# Tuning a nanobody against an Imm33 domain protein

A proline sits beside a histidine on a helical stretch of the target, an Imm33 domain-containing immunity protein from Actinomycetes. The site spreads from there across neighbouring strands and loops. Every structure and binding effect here is a computed prediction, not a laboratory measurement.

Target sequence: MGTFDCIPRAGGCVVSKNVINGVAPVRWMVRHEPLNPMDNGWRVFSGIDTDEFIADPHNMAVVDYNTLCDIEPACIPVFALPAGSDIQLIIDDEGRRRWFDSNSGDELLF

Starting nanobody: QVQLVESGGGMVQPGGSLRLSCAASGFTIRDAAMSWVRRAPGKGPEWVSTISAGDGKTDYADSVKGRFTISRDNAKNTLYLQMNSLKPEDTALYYCAKWEFRRYQVILYWGQGTQVTVSS

A model of the two together, with the target as the first chain:
């Protein structure tokens, strides 16, 4: 598994092709209740993804969560957050990755 | 209740072909976006191909473009994956999946998978 195999058997997630293809960085993630063990429930979007974009499966890919982590290592510490999590990634002027809970606005510290 | 049953897997030599089937019940296959997803040994799932609801527009992962073809038979409520020019890297458990979208919810229903093994 890629250069960061940090999470053994992390399962699959659904990721915007804008993230996979490098068009825009990860901006927002939500975790659904998984329906089977191969799907860890994470859904990962870029900041340019509209609702219409997200609802078109041609715009989405299923990937190993570790593949996502190779693209954006900030996804490593958030993996274990429970189903129902809704978080946003802010990249500051210095390139530092900071996670915020979408509902409370609180920064998540790892 | 959504049920998906994959079949048609097997062992083939490199360069060979296989056709996978996915029998769908509990919904009308034409009305749903459907994908093939595979899981190689020791790895997580990897998207292979998608066919859209209604118009049947198709898309493929770069690794399979030109070799694999997704299709469906709406009368039989069945999804297919034609796999040609198979490589050892295509060895995996292949699943069909049904997409369901609700606001910020992206739900996947999966079958149990069918094994494809490509080795000499």
């Amino acid at each position: 598994m890629g250069t960061f195999d940090c999470i053994p058997r992390a399962g699959g997630c659904v990721v915007s092709k804008n993230v996979i293809n490098g068009v825009a960085p990860v901006r927002w993630m939500v975790r659904h209740e998984p329906l089977n063990p191969m799907d860890n429930g994470w859904r990962v979007f870029s900041g340019i993804d509209t609702d219409e974009f997200i609802a078109d499966p041609h715009n989405m890919a299923v990937v190993d969560y570790n593949t996502l982590c190779d693209i954006e290592p900030a996804c490593i510490p958030v993996f274990a957050l429970p189903a129902g999590s809704d978080i946003q990634l802010i990249i500051d002027d210095e390139g530092r990755r900071r996670w915020f809970d979408s509902n409370s606005g609180d920064e998540l510290l790892f | 209740q959504v049920q998906l049953v994959e079949s048609g897997g097997g062992m083939v030599q490199p360069g060979g072909s296989l056709r996978l089937s996915c029998a769908a019940s509990g919904f009308t296959i034409r009305d749903a976006a459907m994908s093939w997803v595979r899981r190689a040994p020791g790895k997580g799932p990897e998207w292979v191909s998608t066919i859209s609801a209604g118009d049947g527009k198709t898309d493929y992962a770069d690794s399979v473009k030109g070799r694999f073809t997704i299709s469906r038979d709406n009368a039989k409520n069945t999804l297919y994956l034609q796999m040609n020019s198979l490589k050892p890297e295509d060895t995996a458990l292949y699943y069909c999946a049904k997409w369901e979208f609700r606001r910020y919810q992206v739900i996947l229903y999966w079958g149990q998978g069918t094994q494809v093994t490509v080795s000499s």

Numbering runs sequentially along each chain, without an antibody scheme. Replacements are always in the nanobody, and each mutant is built on and compared with the best design so far.

## 1. T58I and L108F

Q: T58 in CDR2 only grazes target H58, and L108 in CDR3 lies loosely against a target patch including V14 and V62. T58I with L108F: keep or toss?

A: Toss; predicted binding worsens. F108 settles against target V62, while framework residue P45 loses target M38. The ring may disturb the neighbouring fit, but neither replacement is tested alone.

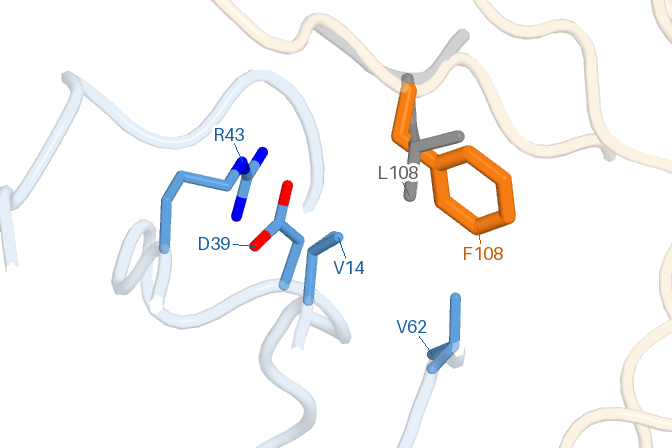
L108F near target V14, D39, R43 and V62, with the old side chain gray, the new one orange and target residues blue. Only one of the repeated predictions is pictured each time, with dashes for its possible hydrogen bonds; the discussion ignores those that don't recur across predictions.

## 2. V106I

Q: V106 in CDR3 rests on target R43 and makes backbone hydrogen bonds to target H32 and R43. Would dropping V106I mean missing a better binder?

A: Yes, it is predicted to bind better and is carried forward. Isoleucine retains those contacts and reaches target F45, so its extra carbon probably improves hydrophobic packing.

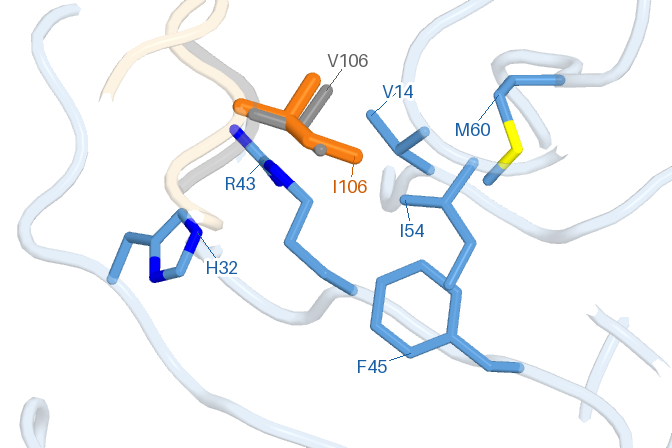
V106I among target H32, R43 and F45.

## 3. W99I

Q: W99 in CDR3 spans target V14, P57, M60 and V62. Does W99I outperform the best design so far?

A: No, it underperforms in the model. I99 reaches only target P57, suggesting that a smaller side chain, however hydrophobic, cannot cover this broad patch.

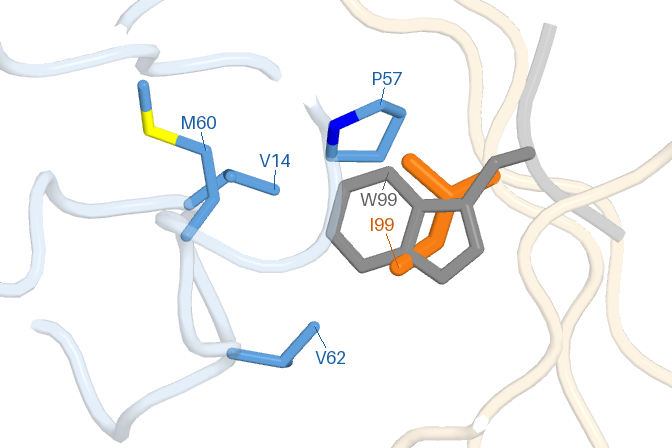
W99I facing target V14, P57, M60 and V62.

## 4. F101V, I106M and L108F

Q: In CDR3, F101 meets target A55 and P57, I106 meets target R43 and F45, and L108 makes only glancing contact. F101V, I106M and L108F: keep or toss?

A: Toss; computed binding weakens. V101 retains its partners and F108 meets target V62. M106 gains target V14, P57 and M60 but gives up F45. Wider contact need not mean a better fit, though the blame cannot be apportioned.

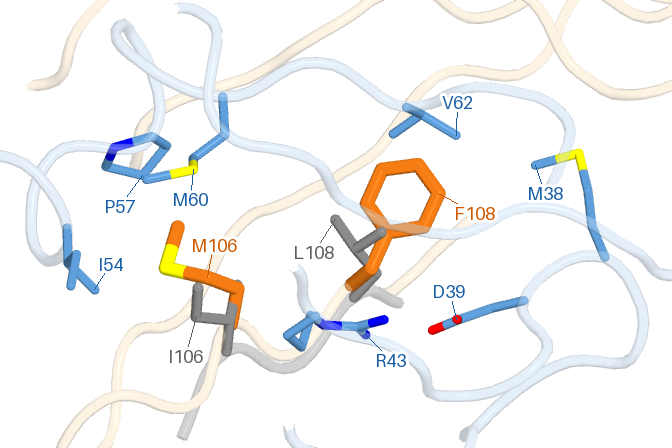
I106M and L108F with target R43, P57, M60 and V62.

## 5. D59I, Y104F and I106T

Q: D59 in CDR2 forms a salt bridge with target K17, Y104 in CDR3 hydrogen-bonds to target D51, and I106 touches target F45. Would skipping D59I, Y104F and I106T cost us a better binder?

A: No, drop them; predicted binding declines. The salt bridge, that hydrogen bond and the F45 contact all disappear. Each replacement removes the charge, hydroxyl or nonpolar reach involved, so any could contribute.

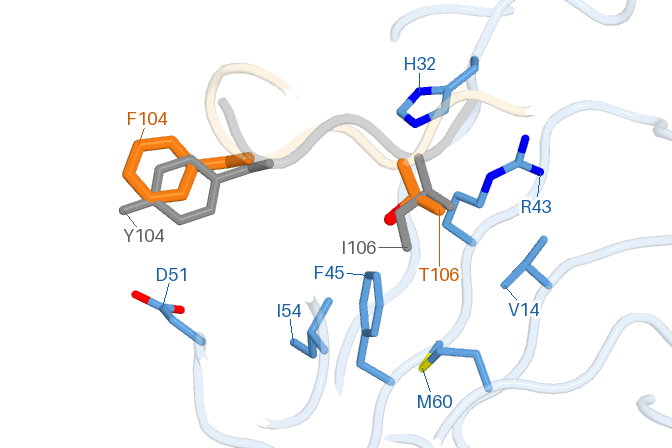
I106T and Y104F near target H32, R43, F45 and D51.

## 6. S52D, D59L and W99Y

Q: S52 in CDR2 hydrogen-bonds to target H58, D59 pairs with target K17, and W99 covers the hydrophobic patch. Does the S52D, D59L, W99Y mutant beat the best design so far?

A: No, its modelled binding is weaker. D52 puts negative charge near target D56, L59 cannot form the salt bridge, and Y99 touches only target P57. Repulsion and lost contacts are both plausible causes.

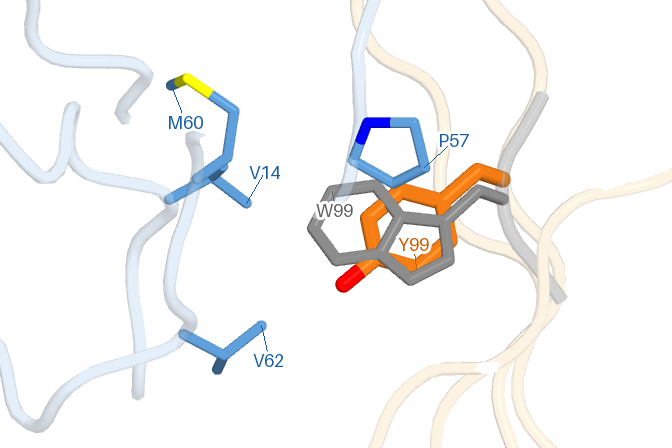
W99Y beside target V14, P57, M60 and V62.

## 7. A33L

Q: A33 in CDR1 sets its methyl group against target P57. A33L: keep or toss?

A: Toss; predicted binding is far worse. L33 still touches target P57, so the contacts do not explain the drop. There may be too little room for leucine.

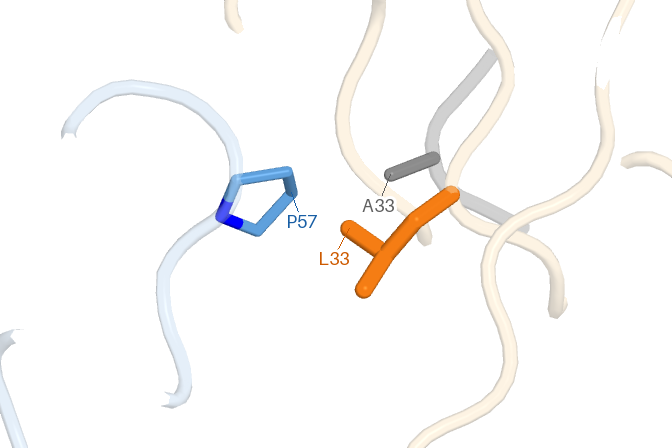
A33L next to target P57.

## 8. W99V, Q105Y and I107D

Q: Along CDR3, W99 covers the hydrophobic patch, Q105 leans on target H32, and I107 meets target L35. Would discarding W99V, Q105Y and I107D mean overlooking a better binder?

A: No, discard them; computed binding falls. Y105 still meets target H32, but V99 has no stable contact and D107 leaves target L35. Lost hydrophobic packing is a likely cause.

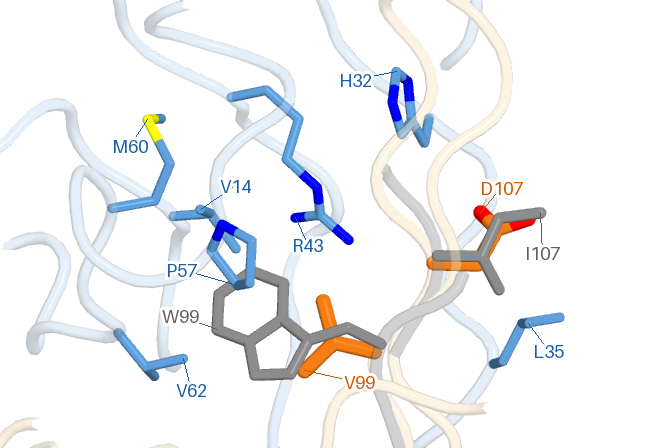
W99V and I107D with target V14, L35, P57 and M60.

## 9. D59T and F101Y

Q: D59 pairs with target K17 and touches target H58, while F101 lies over target A55 and P57. Does D59T with F101Y outperform the best design so far?

A: Yes, it outperforms in the prediction, and both replacements carry forward. T59 trades the salt bridge for a hydrogen bond to target H58. Y101 adds contact with target I54 and a hydrogen bond to its backbone. Either may tighten the hold on this helical region.

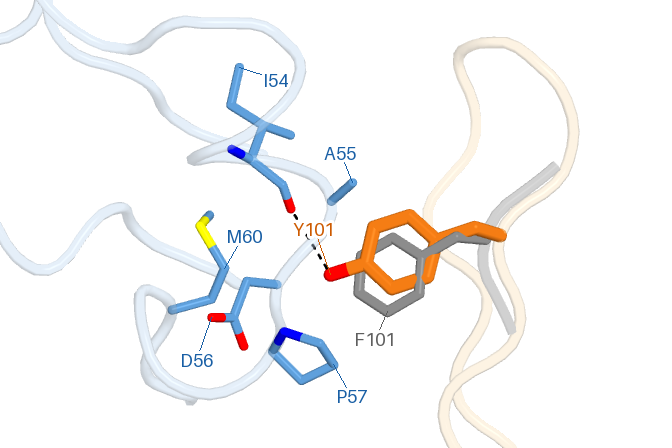
F101Y alongside target I54, A55 and P57.

## 10. S52N and Q105N

Q: S52 hydrogen-bonds to target H58, and Q105 rests against target H32. S52N with Q105N: keep or toss?

A: Toss; modelled binding worsens. The asparagines touch the same partners, but the hydrogen bond at position 52 goes, as does the one from Y101 to target I54. Serine's short hydroxyl may suit the histidine better, though Q105N could also matter.

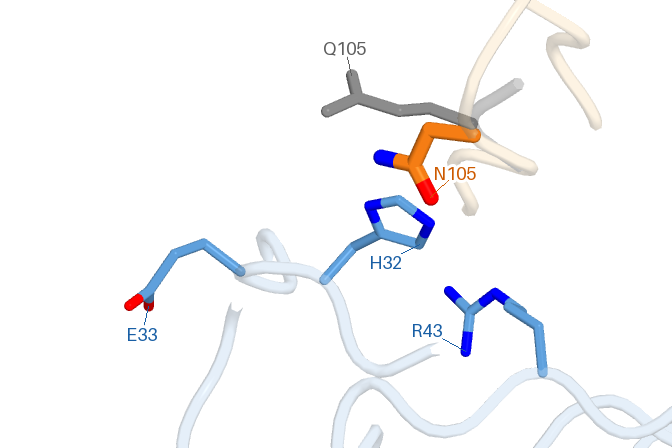
Q105N near target H32, E33 and R43.

## 11. T59D, Y101F and Q105L

Q: T59 hydrogen-bonds to target H58, Y101 to the backbone of target I54, and Q105 touches target H32. Would leaving out T59D, Y101F and Q105L forfeit a better binder?

A: No, leave them out; binding is expected to decline. D59 regains the salt bridge to target K17 and L105 still meets target H32, but those hydrogen bonds vanish. This mirrors mutant 9, although Q105L clouds the comparison.

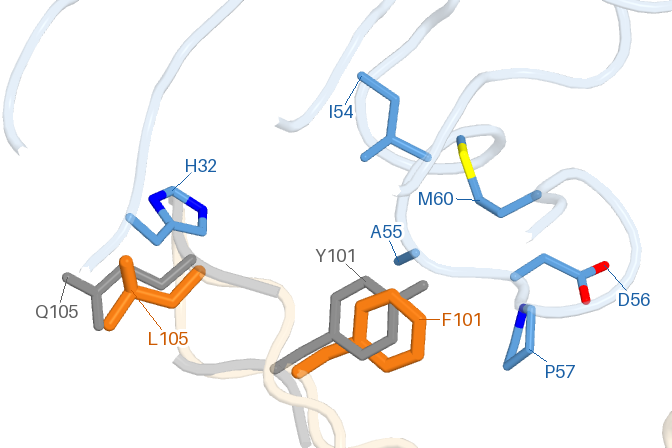
Y101F and Q105L with target H32, I54, A55 and P57.

## 12. S52R and K57R

Q: In CDR2, S52 hydrogen-bonds to target H58, while K57 rests against it and adds a backbone hydrogen bond. Does S52R with K57R surpass the best design so far?

A: No, it is predicted to underperform. R52 forms a salt bridge with target D56 but loses the hydrogen bond, and R57 retains only the backbone bond. The new charge pair apparently fails to offset a poorer fit around target H58.

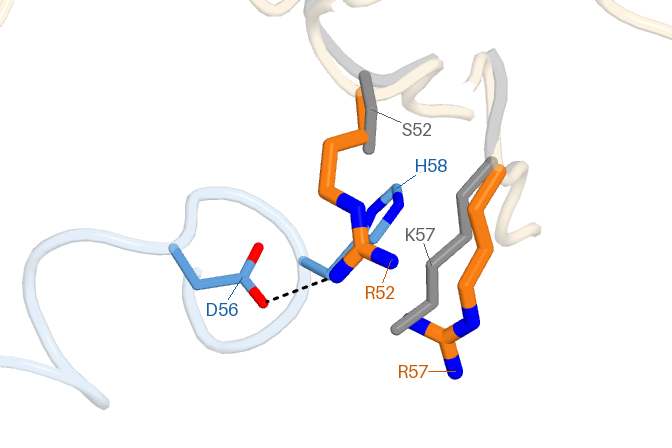
S52R and K57R beside target D56 and H58.

## 13. T58G, Y101I and Y109R

Q: T58 skims target H58, Y101 engages target I54, A55 and P57, and Y109 in CDR3 touches target L35. T58G, Y101I and Y109R: keep or toss?

A: Keep; predicted binding improves, and all three carry forward. I101 holds the same partners without tyrosine's hydrogen bond, G58 remains marginal, and R109 makes no lasting contact. Nanobody R103 gains a salt bridge with target D51, so CDR3 may sit more favorably, but no single replacement can be credited.

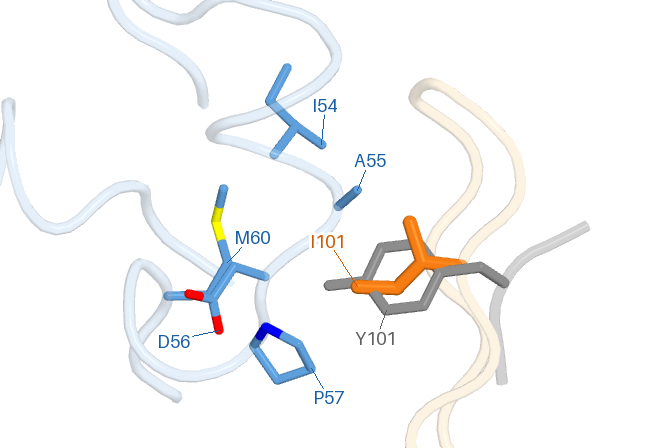
Y101I against target I54, A55 and P57.

## 14. W99P

Q: W99 now contacts target V14, P57 and M60. Would dropping W99P mean missing a better binder?

A: No, drop it; computed binding falls sharply. P99 retains only target P57, and framework W110 loses its hydrogen bond to target D39. Besides removing the large ring, proline restricts the backbone and may distort CDR3.

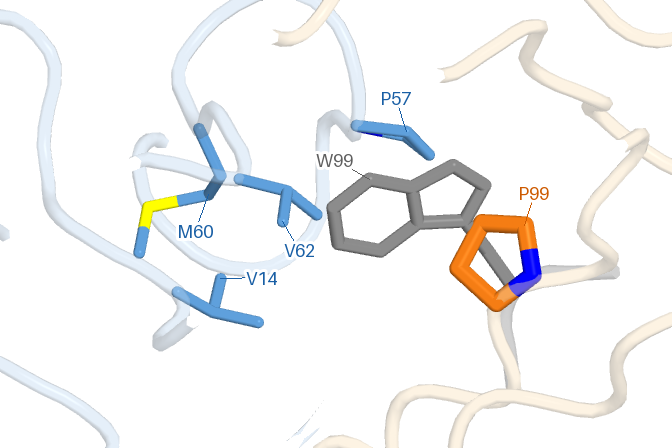
W99P opposite target V14, P57, M60 and V62.

## 15. K57R and T59Q

Q: K57 now merely brushes target H58, while T59 hydrogen-bonds to it. Does K57R with T59Q outperform the best design so far?

A: No, its predicted binding is poorer. R57 stays peripheral and Q59 hydrogen-bonds to target K17 and H58. However, nanobody S52 loses its hydrogen bond to that histidine, and nanobody T50 loses target P57. The larger side chains may unsettle CDR2.

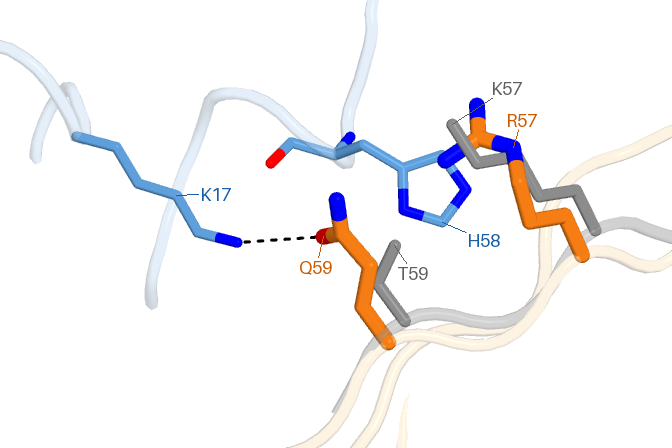
T59Q and K57R near target K17 and H58.

## 16. I101F

Q: I101 nestles against target I54, A55 and P57. I101F: keep or toss?

A: Toss; modelled binding weakens. F101 loses target I54, and the salt bridge between nanobody R103 and target D51 disappears. Isoleucine seems to fit this helical surface better than a plain aromatic ring.

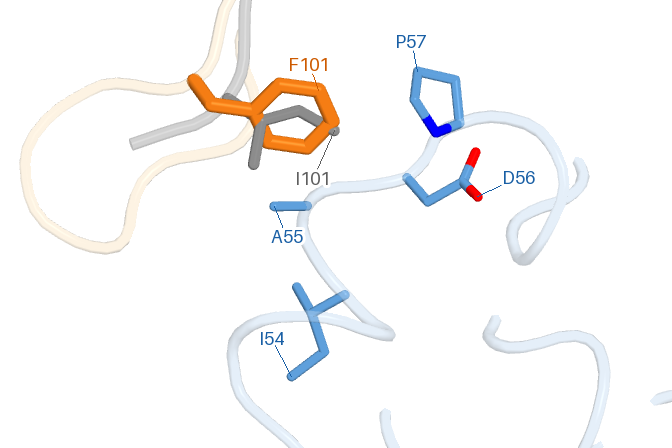
I101F with target I54, A55, D56 and P57.

## What this target wants from a binder

Mutant 13 ranks highest, with predicted binding far better than the starting nanobody's and a confidently modelled interface. Relative to the start, it carries T58G, D59T, F101I, V106I and Y109R.

Final sequence: QVQLVESGGGMVQPGGSLRLSCAASGFTIRDAAMSWVRRAPGKGPEWVSTISAGDGKGTYADSVKGRFTISRDNAKNTLYLQMNSLKPEDTALYYCAKWEIRRYQIILRWGQGTQVTVSS

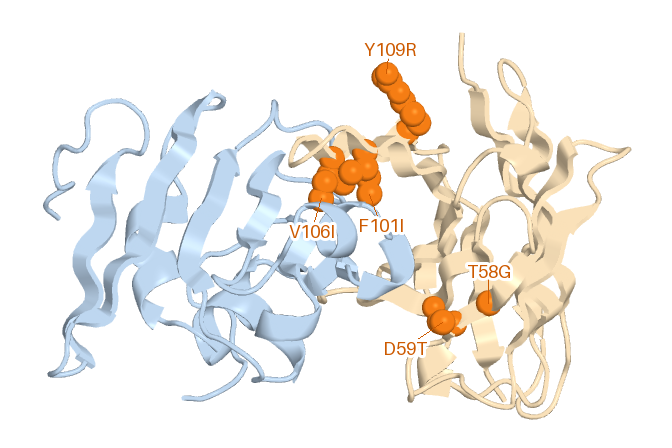
The final complex, with the target pale blue, the nanobody pale orange and side chains that differ from the start as orange spheres.

In CDR3, the predictions favor hydrophobic side chains of particular shapes: tryptophan at 99 over target V14, P57 and M60, isoleucine at 101 reaching target I54, and isoleucine at 106 reaching target F45. Single replacements support each choice. In CDR1, they favor a small alanine at 33 against target P57.

Around target H58, they favor short hydroxyl side chains, serine at 52 and threonine at 59, although this evidence comes from combined replacements. Framework residues, including P45, W47 and W110, cover target M38, V62 and D64 between them, but no alternatives are tested there.

The predictions argue most strongly against proline at 99 and leucine's bulk at 33. They also disfavor smaller side chains at 99 and, less certainly, a charge at 52 or phenylalanine at 108. A new salt bridge or hydrogen bond is best judged alongside the contacts lost around it.